# Side-chain changes in a minibinder against a bacteriophage lysin domain-containing protein

The starting design is an 83-residue helical minibinder that lays its fourth helix across strands, loops and a short helix of its target, a bacteriophage lysin domain-containing protein from Candidatus Kaiserbacteria.

Target sequence: MAKKPSLEILTSYLKTIENSVGSNLFRNLYFRIKGKTVDVLEDGDLSCANYVTAILHLFDLIKERHTTVVATIDDIVKSGWYEIKKPKRGALILWGFKKKDDGTQGRHRHVGFFIDSKNAISNDSAARSVARHHPTFGTFPNGEARRDILAYYWHDKLNQR

Starting design: MSLSEDLKEEPKLRRLVNMVKNGDPVPDIAAHFDSFTPEEIREFSVVLEIAADNLVESTIGGPDNEEAVRFLAHVKRRIKEAQ

Structures and outcomes are computed rather than measured, so every verdict on binding is a prediction from a modeled interface.

Along helix 4, binder F44, V46, I50 and V56 cover target I33, F31, V40 and V70, respectively, while binder D53, N54, E57 and S58 meet target T68, H108, R109 and R107. Binder helix 1 and the following loop rest against target K34, V38, D39 and E42. All changes below are made on the binder.

## Trial 1: D6Q and E57D

Predicted engagement of the target intensifies with D6Q and E57D. The shorter D57 gives up target V69 and H108 but keeps its salt bridge and backbone hydrogen bond to target R109, suggesting that aspartate has reach enough. Q6 loses the hydrogen bond to target D39, while binder contacts shift from target E42 toward K36–V38. Neither change is isolated, and both carry forward in the running best.

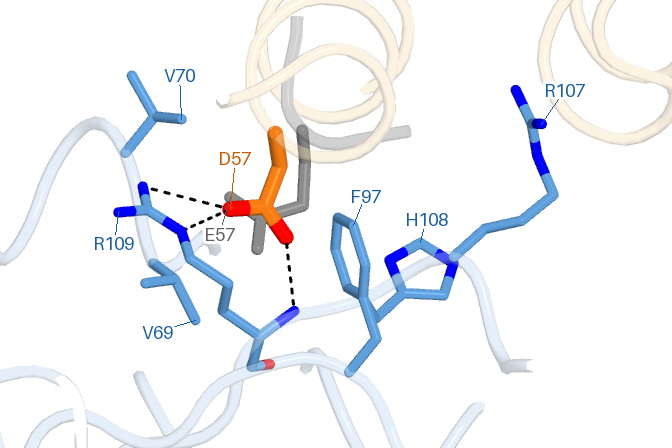
E57D near target V70, H108 and R109, with the old side chain gray, the new one orange and target residues blue. The close-ups each come from a single predicted structure, whose polar contacts are dashed; the discussion ignores those that don't recur across predictions.

## Trial 2: R14Q, E43D and S58A

With R14Q, E43D and S58A, predicted affinity holds, and the running best stands. Position 14 has no stable target contact, and D43 still lies against target K34. A58 stays against target R107 without serine's hydrogen bond, which therefore appears dispensable.

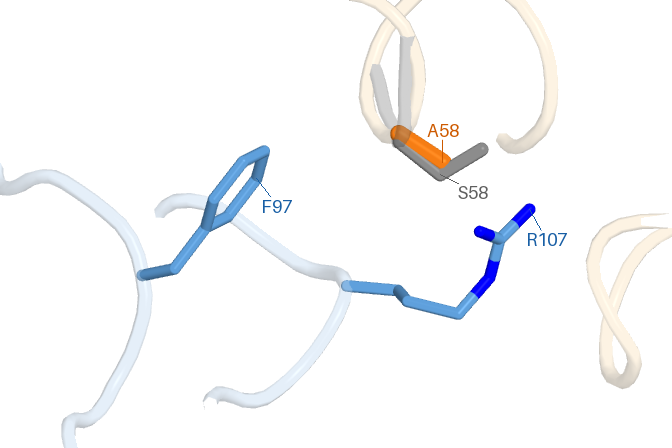
S58A beside target F97 and R107.

## Trial 3: S58A and E66A

The binder with S58A and E66A is predicted to match the running best, which it does not replace. Position 66, in helix 5, makes no lasting target contact as either residue. Removing the hydroxyl facing target R107 again has no evident cost.

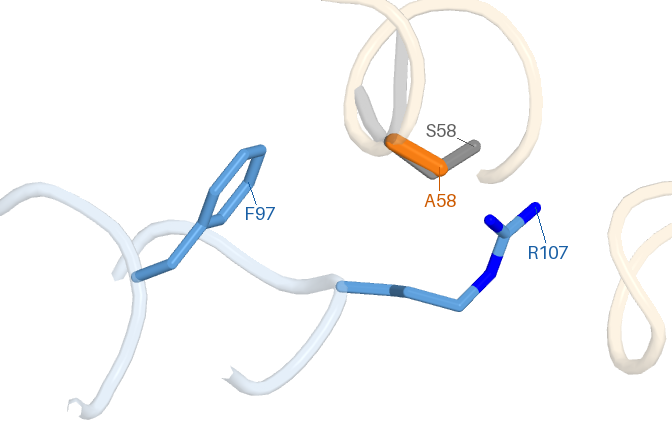
S58A with target F97 and R107.

## Trial 4: E43D and S58A

Together, E43D and S58A are likely neutral for binding and are not kept. D43 only grazes target I33 and K34 here, and A58 still meets target R107. Close contact from position 43 thus seems unnecessary.

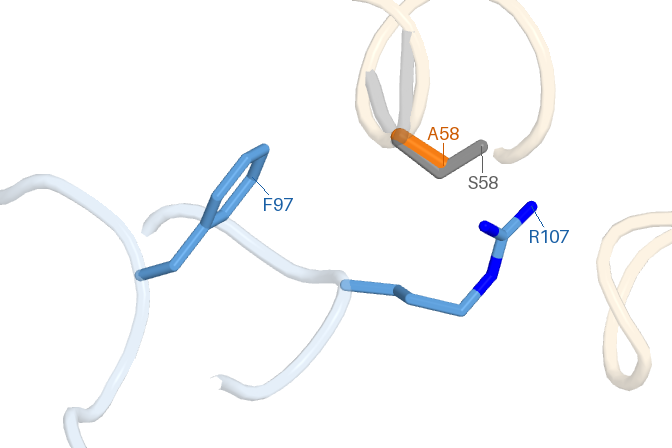
S58A next to target F97 and R107.

## Trial 5: F44H, V46Y and D57W

F44H, V46Y and D57W send predicted binding far below the running best. No reliable bound arrangement emerges, so the new contacts are unknown. The changes put polar groups where the binder covered target I33 and F31, and replace the acid facing target R109 with a bulky ring. Any could be responsible.

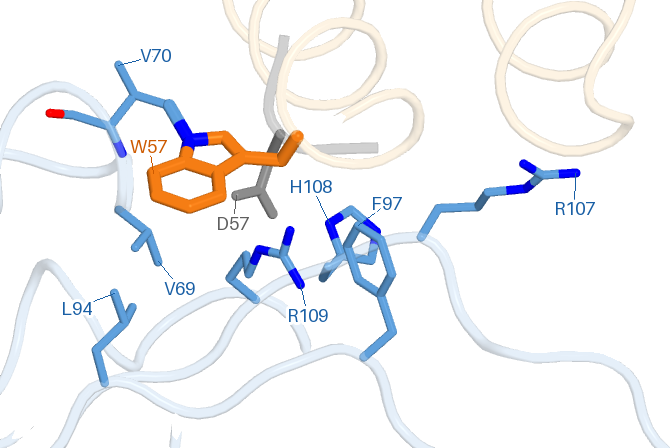
D57W amid target V70, F97, H108 and R109.

## Trial 6: E9Y and L72F

Modeled engagement is essentially unchanged by E9Y and L72F, and neither is kept. In the loop after helix 1, Y9 trades a salt bridge with target K36 for packing against it. F72, like leucine, merely brushes target V70. Binder M1 releases the target as L3 and Q6 hydrogen-bond to target E42 and D39, with no apparent net benefit.

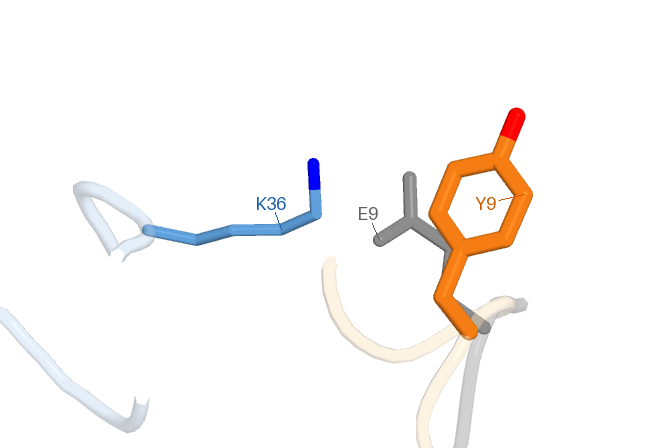
E9Y beside target K36.

## Trial 7: E43D and S58L

As a result of E43D and S58L, predicted affinity falls sharply. Trial 4 differs only in having alanine at 58, which implicates leucine. L58 still contacts target R107, so the contacts alone do not explain the drop; the space there is plausibly too tight for it.

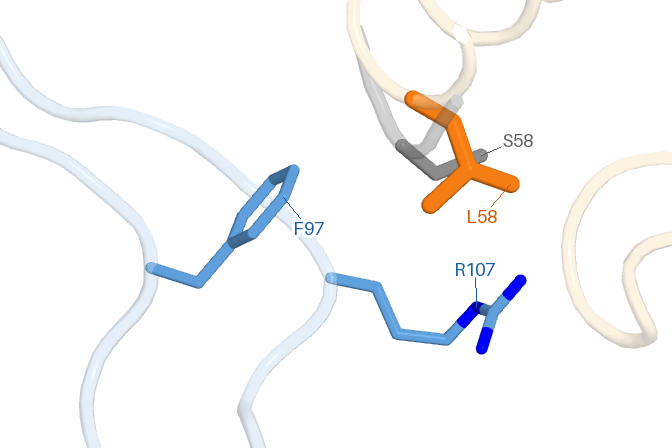
S58L beside target F97 and R107.

## Trial 8: E9D, P38L and S58A

The binder with E9D, P38L and S58A is predicted to outperform the running best, and all three changes carry forward. D9 keeps the salt bridge to target K36, A58 rests on target R107, and helix 1 shifts its contacts as in the neutral trial 6. L38 has no stable target contact, though replacing proline might steady helix 4. The earlier neutrality of S58A points toward the other changes, but the contacts do not explain the gain.

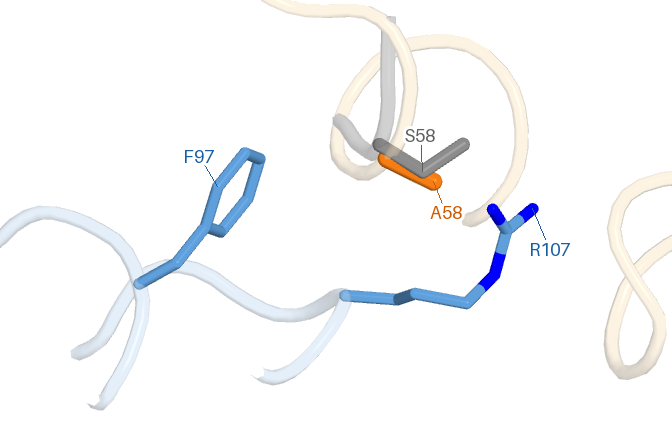
S58A alongside target F97 and R107.

## Trial 9: E43F and A58I

E43F with A58I is likely very detrimental to binding. F43 lies on target K34 without a complementary charge. I58 still meets target R107, but the backbone of binder V20 loses its hydrogen bond to that arginine. Crowding at 58 would fit trial 7, although E43F may contribute.

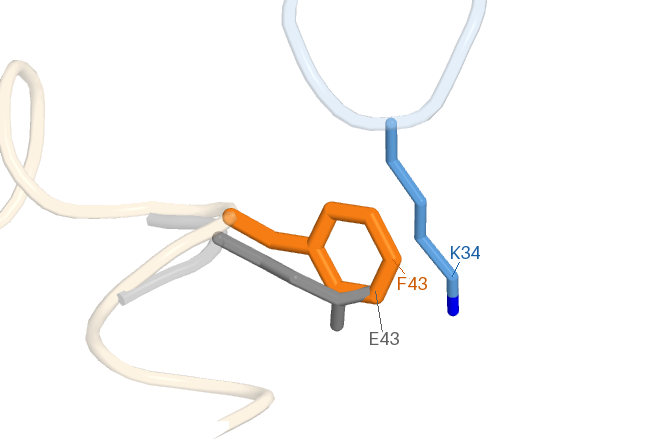
E43F beside target K34.

## Trial 10: Q6F, E43D and I60G

Q6F, E43D and I60G bring predicted binding down relative to the running best. F6 exchanges a hydrogen bond to the target D39 backbone for packing on target I33, K36 and V38. G60, in the loop after helix 4, loses contact with target R109, and binder E10 stops packing against target K34. D43 stays on that lysine and was tolerated before, so the other changes are likelier causes.

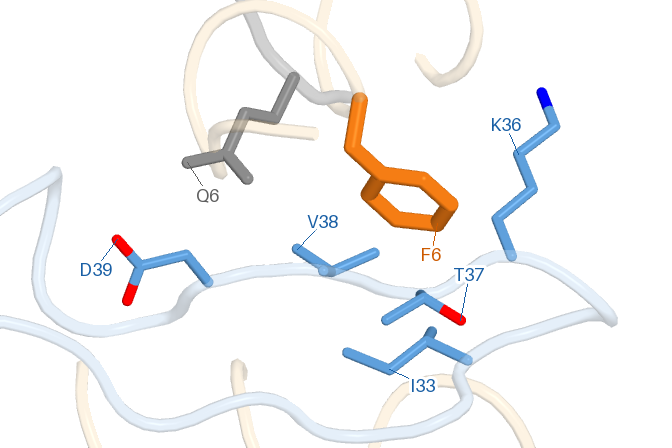
Q6F near target I33, K36, V38 and D39.

## Trial 11: D53H and D57E

Predicted engagement wanes with D53H and D57E. H53 keeps the hydrogen bond to target T68 but leaves target V70, and binder I50 loses target T68. E57 regains target H108 and retains its bonds to target R109. The result fits a preference for aspartate at 57, but the bulkier histidine could equally account for it.

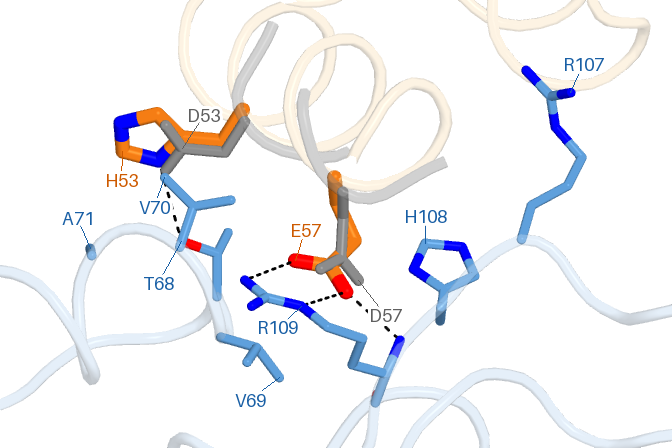
D57E and D53H near target T68, V70, H108 and R109.

## Trial 12: K21Q and A58K

Under K21Q and A58K, computed affinity decreases. K58 leaves target R107 and just skims target F97, while the backbones of binder residues 20 and 21, in helix 2, lose their hydrogen bonds to target R107. A long, positive side chain may displace that arginine, though K21Q is not tested separately.

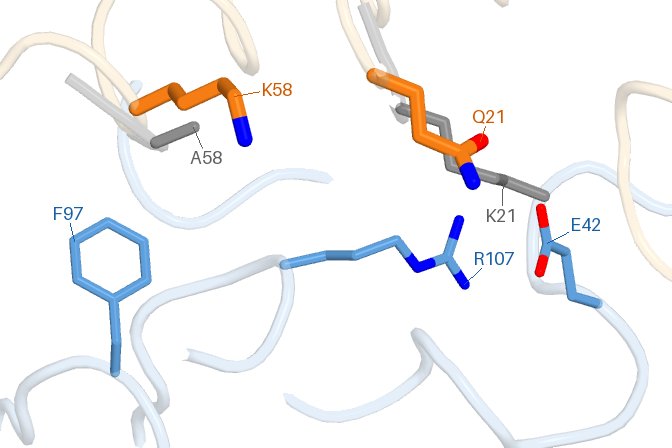
K21Q and A58K with target E42, F97 and R107.

## Trial 13: L3H, E10Q and N54H

The binder with L3H, E10Q and N54H is predicted to be weaker than the running best. H3 hydrogen-bonds to the target V40 backbone in place of the bond to target E42, and H54 keeps contact with target H108. Uncharged Q10 forfeits the salt bridge to target K34, a plausible but unproven cause.

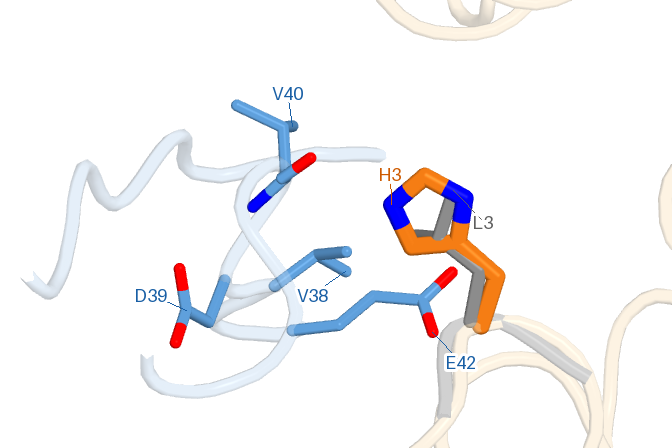
L3H near target V40 and E42.

## Trial 14: E43K and A58V

E43K with A58V is likely to harm binding severely. K43 brings a like charge near target K34 and hardly reaches it. V58 remains on target R107, but its branched side chain may crowd the site, as suspected for leucine and isoleucine. The two effects cannot be separated.

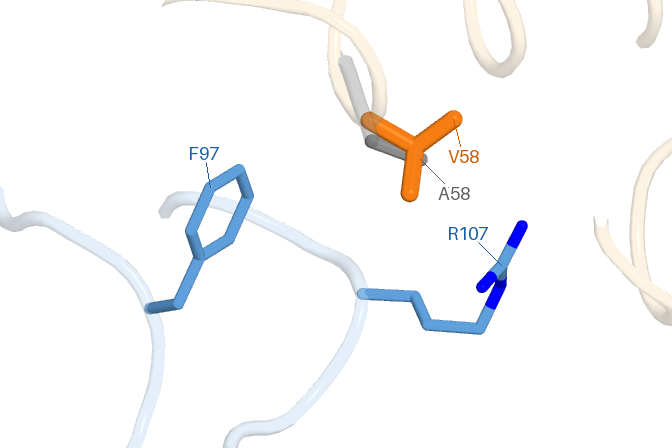
A58V beside target F97 and R107.

## Trial 15: E10Y and D57V

E10Y and D57V leave predicted binding well below the running best. Y10 hydrogen-bonds to the backbone of target I33 and K34 but loses the salt bridge to K34, which binder E43 takes up. V57 packs more widely, reaching target F97 and H108, yet can neither pair with target R109 nor bond to its backbone. The added contacts apparently cannot replace the two acids.

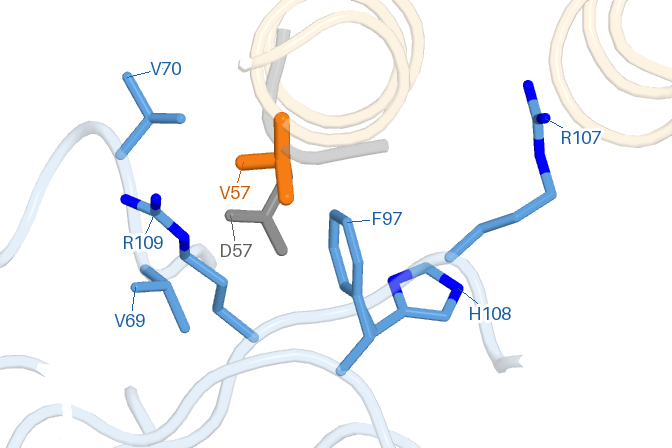
D57V amid target V70, F97, H108 and R109.

## Trial 16: D53L and L72V

Modeled engagement stays level with D53L and L72V, and the running best remains. L53 packs against target T68 without the hydrogen bond, and both changed positions lose touch with target V70. These contacts seem to matter little.

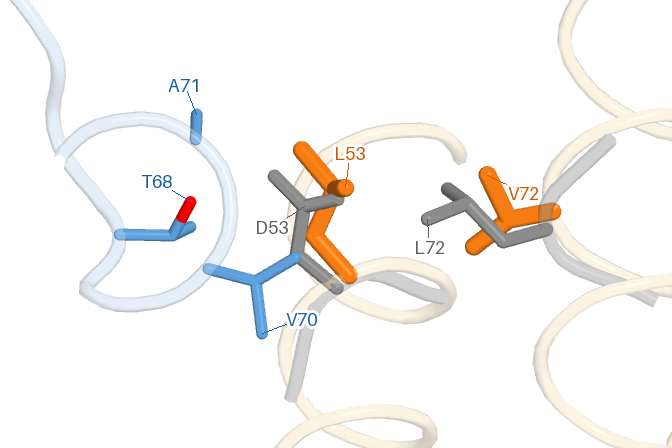
D53L and L72V near target T68, V70 and A71.

## Trial 17: D57Q and I60Q

As a result of D57Q and I60Q, predicted affinity declines. Q57 keeps the hydrogen bond to the target R109 backbone and adds one to target H108, but the salt bridge disappears, and binder N54 leaves H108. Q60 still contacts target R109. The missing charge is a reasonable explanation, although I60Q may share the blame.

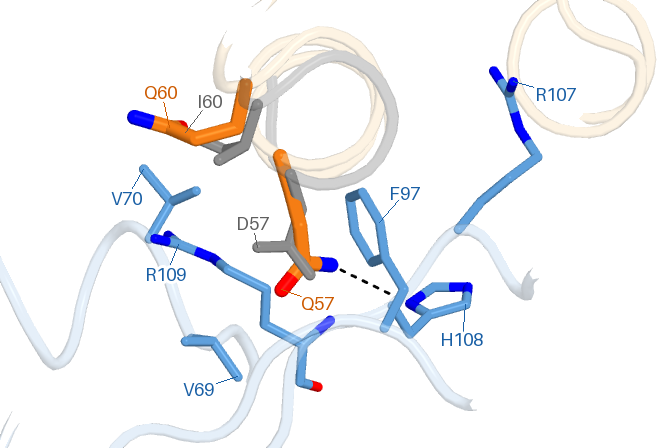
D57Q and I60Q near target H108 and R109.

## The best design and what the target favors

The best design comes from trial 8 and carries D6Q, E9D, P38L, E57D and S58A. It has a confidently modeled interface and is predicted to bind far better than the start.

Final design: MSLSEQLKDEPKLRRLVNMVKNGDPVPDIAAHFDSFTLEEIREFSVVLEIAADNLVDATIGGPDNEEAVRFLAHVKRRIKEAQ

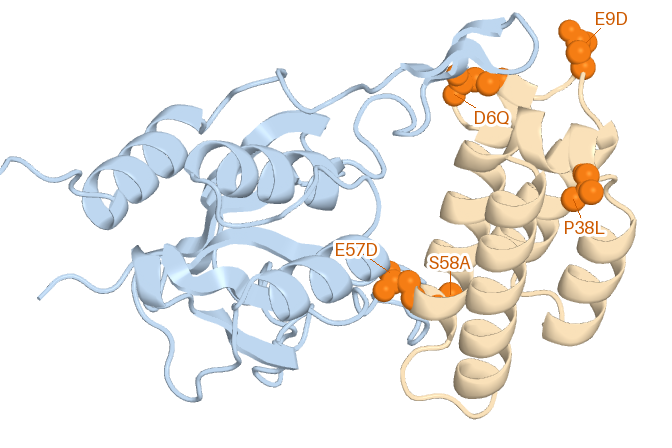
The final complex, with the target pale blue, the binder pale orange and side chains that differ from the start as orange spheres.

The predictions favor acids facing the target's basic residues: aspartate at binder 57 for target R109, and glutamate at binder 10 for target K34. Binder 58 is best kept small, as alanine or serine, beside target R107. Nonpolar binder F44, V46, I50, V56 and I60 form the rest of the main contact surface, though none is tested alone. Binder 9 and 53 appear more permissive, and 43 accepts either acid.

The predictions disfavor branched or long side chains at binder 58, loss of the acid at 10 or 57, and possibly non-acidic residues at 43. Most of these preferences are inferred from combined changes; the case against leucine at 58 is the most direct.